The binder covers a surface made mostly of β-strands on neurotrophic factor BDNF from Xiphophorus maculatus, in a sequence taken from its precursor form. Nonpolar side chains lie there among lysines and arginines, with a few loop residues alongside. The binder is a 124-residue nanobody. Every structure and every effect on binding described here is a computer prediction, and none has been measured.

Target sequence: HSDPSRRGELSVCDSISQWVTAVDKKTAIDMSGQTVTVMEKVPVPNGQLKQYFYETKCNPMGYTKDGCRGIDKRHYTSQCRTTQSYVRALTMDSKKKIGWRFIRIDTSCVCTLTIKRGR

Starting binder: QVQLQESGGGLVQAGGSLRLSCTTSGFTYRYYQLSWFRQAPGEEREFVGAIFSGGDFIDYADSVKGRFTISRDNAKNTFYLQMNSLKTEDTAVYYCAKRPFTYDGPVSEDDDYWGQGTQVTVSS

Predicted structure:
Amino acid sequence: HSDPSRRGELSVCDSISQWVTAVDKKTAIDMSGQTVTVMEKVPVPNGQLKQYFYETKCNPMGYTKDGCRGIDKRHYTSQCRTTQSYVRALTMDSKKKIGWRFIRIDTSCVCTLTIKRGR
Amino acid sequence: QVQLQESGGGLVQAGGSLRLSCTTSGFTYRYYQLSWFRQAPGEEREFVGAIFSGGDFIDYADSVKGRFTISRDNAKNTFYLQMNSLKTEDTAVYYCAKRPFTYDGPVSEDDDYWGQGTQVTVSS
Repeated sequence: HSDPSRRGELSVCDSISQWVTAVDKKTAIDMSGQTVTVMEKVPVPNGQLKQYFYETKCNPMGYTKDGCRGIDKRHYTSQCRTTQSYVRALTMDSKKKIGWRFIRIDTSCVCTLTIKRGR
Repeated sequence: QVQLQESGGGLVQAGGSLRLSCTTSGFTYRYYQLSWFRQAPGEEREFVGAIFSGGDFIDYADSVKGRFTISRDNAKNTFYLQMNSLKTEDTAVYYCAKRPFTYDGPVSEDDDYWGQGTQVTVSS
């Protein structure tokens, strides 16, 4: 399953994606900036389901750990940076109230450029 | 009408054990958090532990971890707090509370249901 237009494509940043659960992500930051506990399971009408998140972050062992691909190093320094987005999750706050909240998860790896001084 | 009733309190010597019960009638929500709290005279109500209706999630206050266990008997609509290795500082009125929530909605902040409490006294 390949797209011919992608055969010559290179990612600017190496990333890694994985499914994580509350075992891997015990706490998270909600939209109010507060730390909440991530619940392992979500109730459904006929039982419960494990709560999963699909995270994407920069690969710390990738070839772009020290800079982005395809950058003119004479004029720029570059860095691949993990970015976050909000997703809805079942969580527990510091008052021990369980409820649905938006939490930040890692969702992408993007290249950031800085113009070098003196050019 | 929703009614929560705690029972099983009493006087026990330090090091002893006691089992509290929380029985519910009229509670029709399928999804909820059941919590145990306690309150000593002149103090604020303190969280003891919680169990989640949809699973085996259980959380305990640090002060009771390893000594207290929450369990349930679905056939009797009853939740239990097993208290072992009791200390004089465990002396308090113990309350159960149920807090319903919708599976697909925001957190409901005003729907807590409380029992009247049961006294636990731990003597030295």

Numbering runs sequentially along each chain and follows no antibody scheme. All edits are in the binder, whose three binding loops are CDR1, CDR2 and CDR3.

Y to F at position 31, when placed in the starting design, leaves predicted binding where it was. Y31 in CDR1 rests against target P43, while F31 lies against the neighbouring V44 and P45. The ring finds nonpolar partners either way, which suggests that the hydroxyl adds little. Y31 stays.

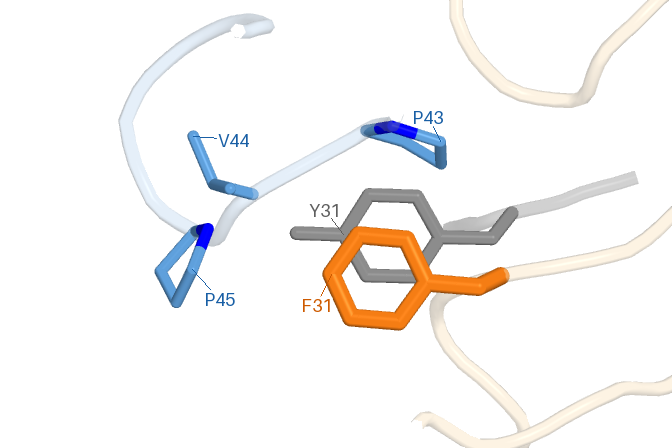
Y to F at position 31 beside target P43, V44 and P45, with the old side chain gray, the new one orange and target residues blue. Here and below, any dashes link polar atoms that lie close in one sampled model; some don't hold up in repeat predictions, and the text doesn't count them.

The next edit is F to Y at position 57, and the modelled hold on the target is neither tighter nor looser. F57 in CDR2 sits against target M39 and M92, whose flexible, nonpolar side chains suit an aromatic ring. Y57 cannot be placed reliably, so how its hydroxyl is accommodated is unclear. F57 is kept.

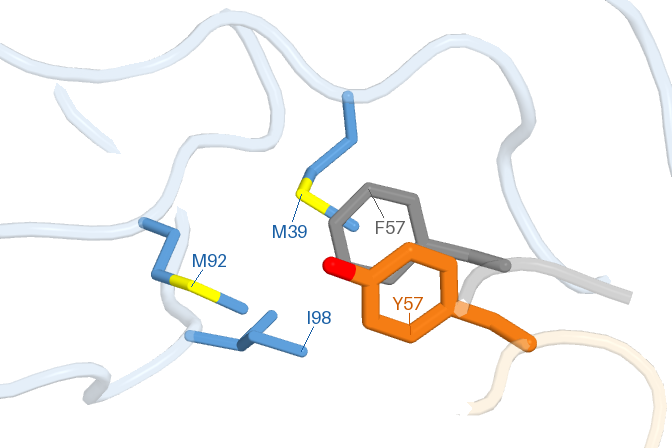
F to Y at position 57, with target M39, M92 and I98.

The design with F to I at position 101 looks like a large improvement in predicted binding. F101 in CDR3 only grazes target P43, whereas I101 settles against target I98. Nearby, the backbone of binder P100 gains a hydrogen bond to target K97, and binder R99 loses its bond to the backbone of target I98. The smaller, branched side chain probably fits this nonpolar spot better than the ring does. This becomes the best design so far.

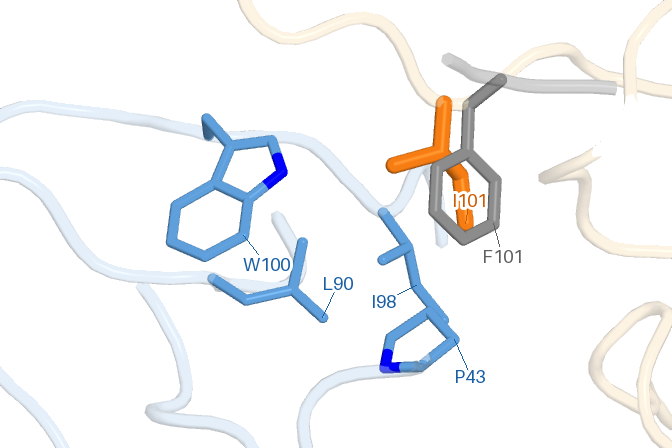
F to I at position 101, with target P43, L90, I98 and W100.

With Y to M at position 31, the best design so far is expected to be matched as a binder. In this background Y31 touches target P43 and V44, and M31 keeps only P43. A flexible nonpolar chain seems an adequate substitute for the ring, but the edit is not carried forward.

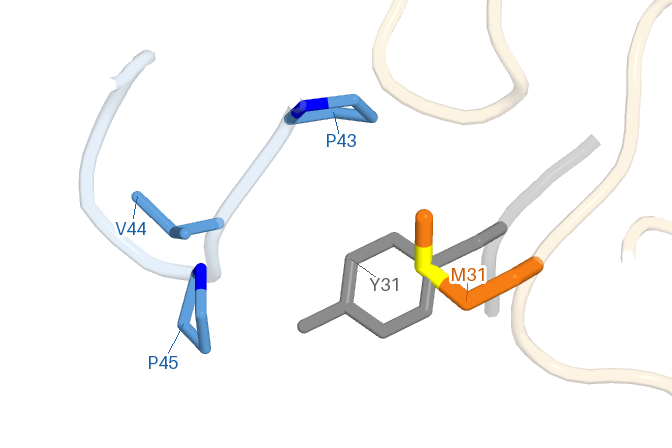
Y to M at position 31, with target P43, V44 and P45.

For predicted binding, D to L at position 112 is strongly detrimental. D112 in CDR3 forms a salt bridge with target K97, which uncharged leucine cannot do. The placement of L112 is uncertain, but the missing charge is a likely cause, especially as K97 also lies near the binder's positive R99. D112 stays.

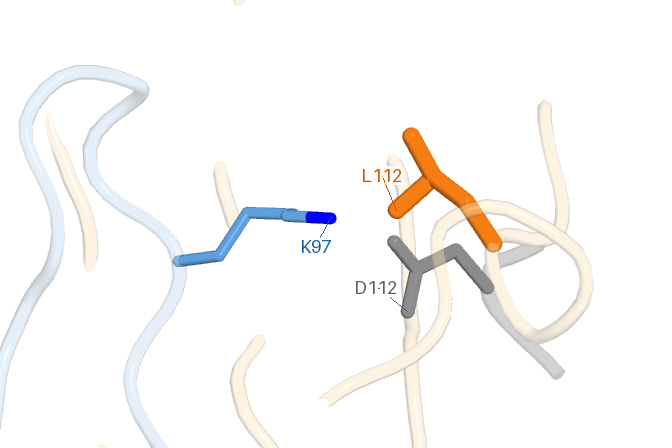
D to L at position 112, with target K97.

F to L at position 52, when placed in the best design so far, leaves computed binding about where it was. F52 in CDR2 spans target P43, L90 and I98, while L52 reaches only I98. The hydrogen bond from binder P100 to target K97 also goes. These losses carry no evident cost, so a smaller nonpolar side chain appears sufficient. The edit is not carried into the next design.

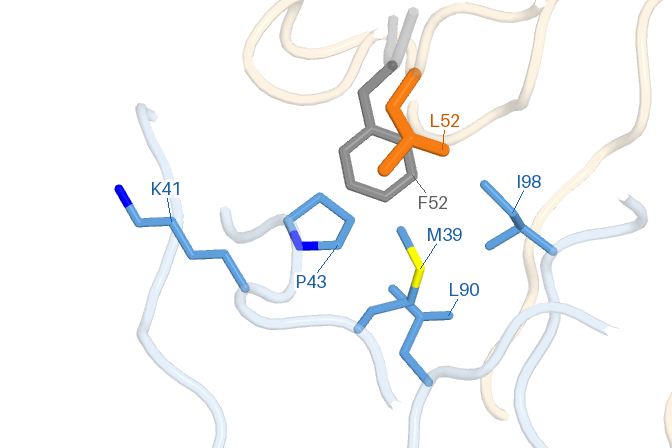
F to L at position 52, with target M39, K41, P43, L90 and I98.

Changing D to S at position 59 makes the predicted hold much looser. D59 in CDR2 pairs with the charge of target K96, whereas the shorter, neutral S59 finds no lasting partner. The bond from binder P100 to target K97 is lost too, but the previous design tolerates that, which points to the salt bridge as the important loss. D59 is retained.

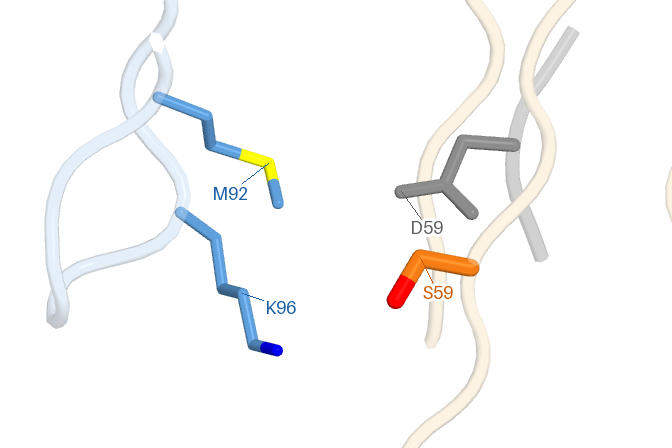
D to S at position 59, with target M92 and K96.

The design with D to T at position 56 looks like a wash in the predictions. D56 in CDR2 only brushes target Q48, while T56 lies against it and forms a hydrogen bond. Threonine's hydroxyl suits a glutamine partner, yet the closer contact brings no clear benefit, and D56 stays.

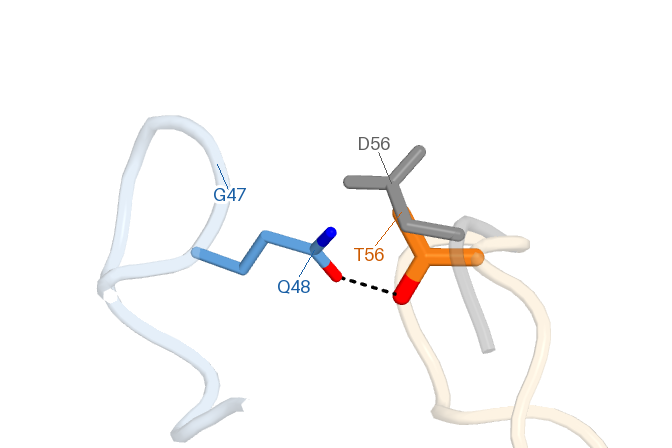
D to T at position 56, with target G47 and Q48.

If V to W at position 107 goes ahead, the best design so far is predicted to remain much the better binder. V107 in CDR3 nestles against target K97, G99 and R101, and W107 keeps no stable contact with the target. Glycine leaves the strand's backbone exposed between its long neighbours, and the indole is probably too bulky for that space. The edit is dropped.

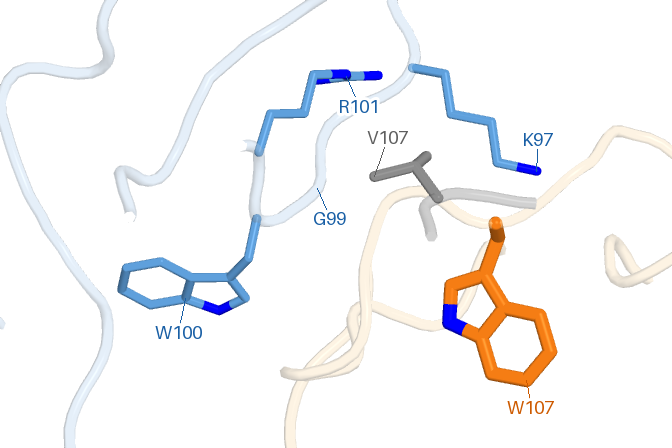
V to W at position 107, with target K97, G99, W100 and R101.

For modelled binding, V to A at position 107 is strongly detrimental. A107 holds none of valine's contacts with target K97, G99 and R101, presumably because a methyl group cannot reach them. With both a larger and a smaller residue faring badly, the site appears to select for size. V107 stays.

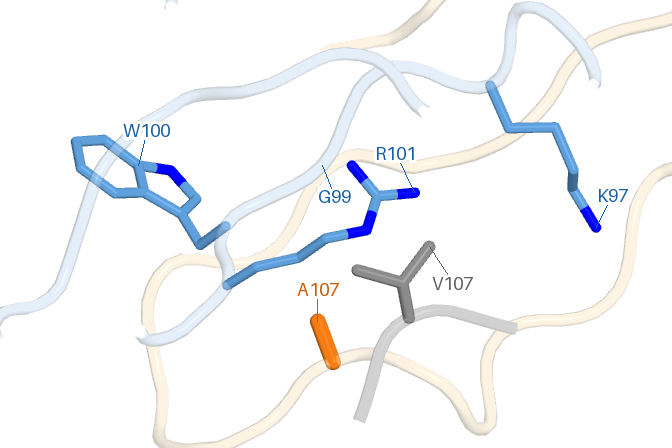
V to A at position 107, with target K97, G99, W100 and R101.

Q to N at position 33 shifts predicted binding unfavorably, and by a wide margin. Q33 in CDR1 hydrogen-bonds to the backbone of target K96 and I98 and also leans on I98. Asparagine offers the same amide on a chain one carbon shorter, so it may fall short of the strand, although N33 has no dependable modelled position to confirm this. Q33 is kept.

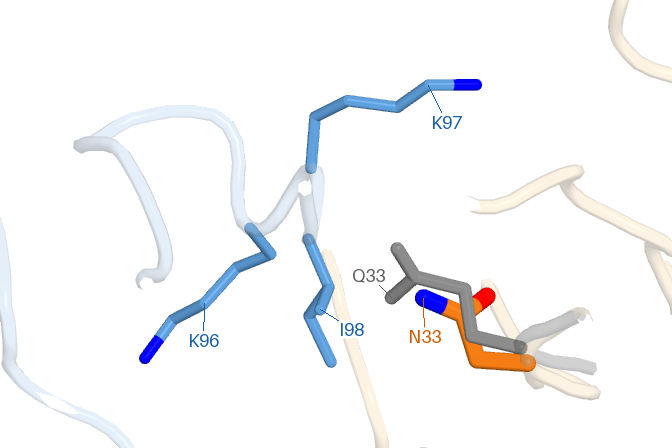
Q to N at position 33, with target K96, K97 and I98.

The next edit is P to E at position 100, and the computed hold is looser. P100 in CDR3 bonds through its backbone to target K97. E100 makes no persistent contact despite its complementary charge, though binder R99 regains its bond to the backbone of target I98. The contacts alone do not explain the result, and proline's rigidity may help to shape the loop. P100 stays.

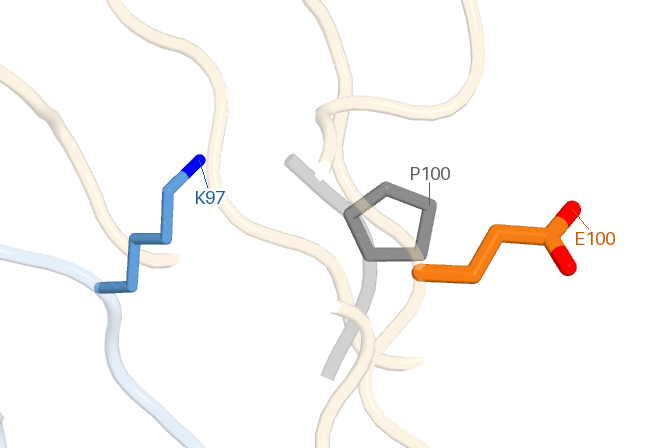
P to E at position 100, with target K97.

The design with G to T at position 55 looks like an improvement in predicted binding. G55 in CDR2 has no regular contact with the target, while T55 meets target K41, V42, P43 and Q48. Binder D56 gains a salt bridge with target K41 and a backbone hydrogen bond to target Q48. Binder R30 gains a bond to the backbone of target P45, although binder Y31 loses touch with target V44. Threonine seems to fill unused space and help its neighbours engage. This is now the best design so far.

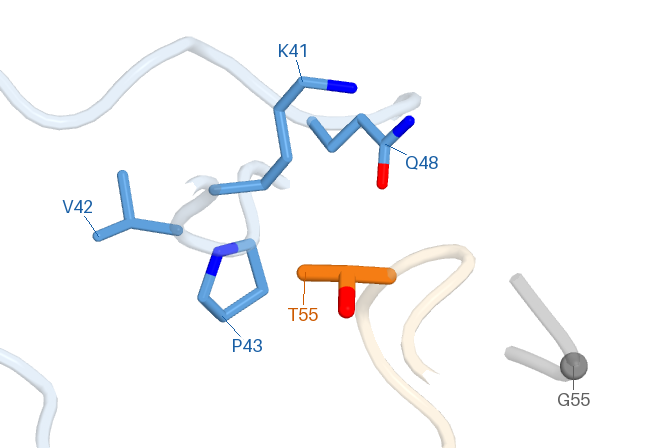
G to T at position 55, with the old binder laid onto the new pose beside target K41, V42, P43 and Q48.

With F to L at position 52, the best design so far is expected to be outperformed. Leucine again keeps target I98 and gives up P43 and L90. This time binder Y31 recovers target V44, binder R99 bonds to the backbone of target I98, and binder E109 gains a salt bridge with target K95. Binder T55, D56 and V107 lose their packing against target V42, Q48 and K97, respectively. The background differs from the earlier, neutral test only by T55, so the smaller side chain may let the interface settle once threonine also covers target P43. L52 is carried forward.

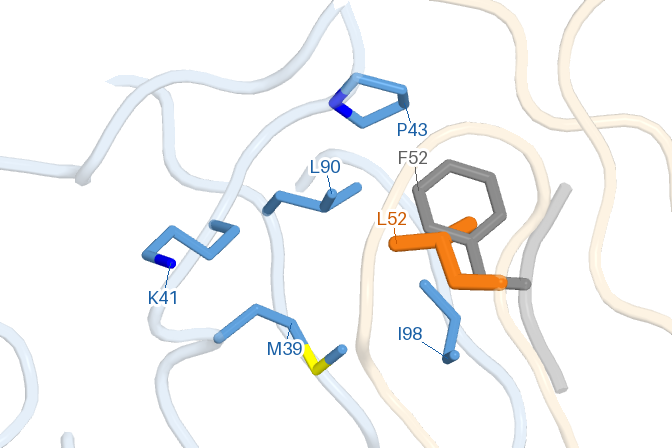
F to L at position 52, with target M39, K41, P43, L90 and I98.

For predicted binding, G to F at position 105 is neutral. G105 in CDR3 skims target R88 and W100, whereas F105 lies against target R88 and F102. Arginine and phenylalanine are both reasonable partners for a ring, so the contacts do not show why nothing is gained. G105 stays.

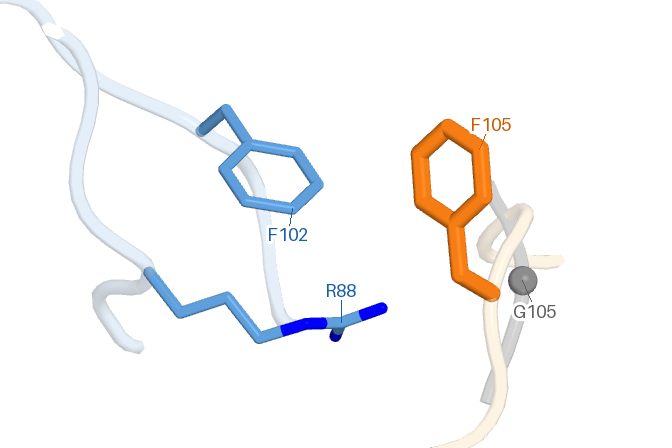
G to F at position 105, with target R88 and F102.

Y to L at position 31, when placed in the best design so far, shifts computed binding unfavorably. Y31 covers target P43 and V44, and L31 retains only P43. Methionine loses the same contact without penalty, so V44 alone is not the explanation. Leucine's branched shape or the changed CDR2 background may matter. Y31 is kept.

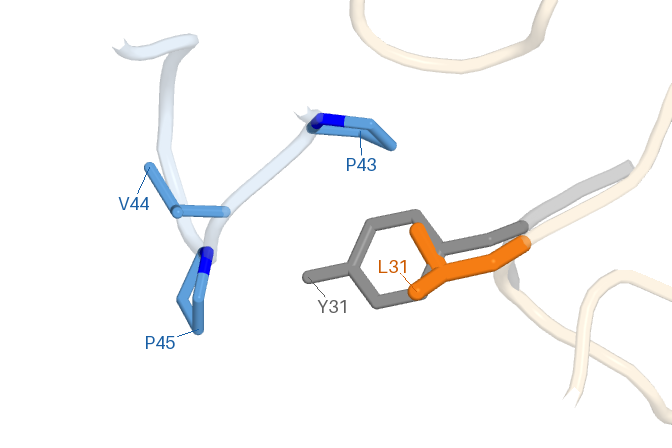
Y to L at position 31, with target P43, V44 and P45.

The best design overall combines F to I at position 101, G to T at position 55 and F to L at position 52. It is predicted to bind far better than the start, and its interface is modelled with confidence.

Final binder: QVQLQESGGGLVQAGGSLRLSCTTSGFTYRYYQLSWFRQAPGEEREFVGAILSGTDFIDYADSVKGRFTISRDNAKNTFYLQMNSLKTEDTAVYYCAKRPITYDGPVSEDDDYWGQGTQVTVSS

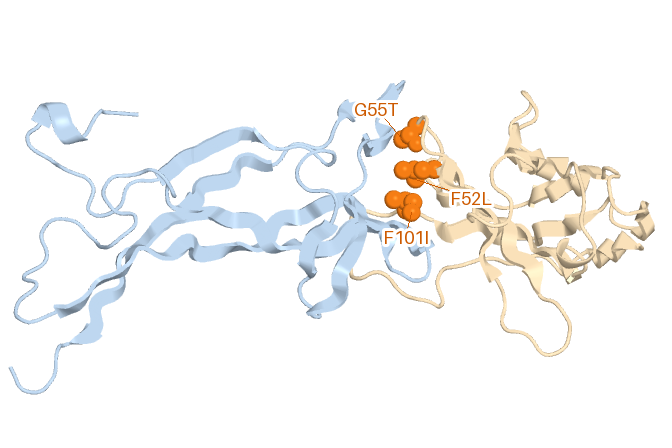
The whole final complex, with the target pale blue, the binder pale orange and the side chains that differ from the start as orange spheres.

Against this target, the predictions favor a binder that grips the strand around target I98 and pairs acidic side chains with the nearby lysines. Binder D59 faces target K96, binder D112 faces target K97, and binder Q33 has the length to reach the strand's backbone. Medium-sized nonpolar residues suit the packing sites: isoleucine at binder position 101 against target I98, and valine at 107 over target G99. In CDR2, threonine is favored at 55, and with it in place, leucine at 52. Binder position 31, beside target P43, does well with tyrosine and tolerates phenylalanine or methionine in the backgrounds tested.

The predictions argue against removing the charge at binder position 59 or 112, shortening Q33, making V107 much larger or smaller, and placing glutamate at 100 or leucine at 31. Added contact alone, as with T56 or F105, does not ensure tighter predicted binding, and an edit that is neutral in one background can be worth testing again after a neighbour changes.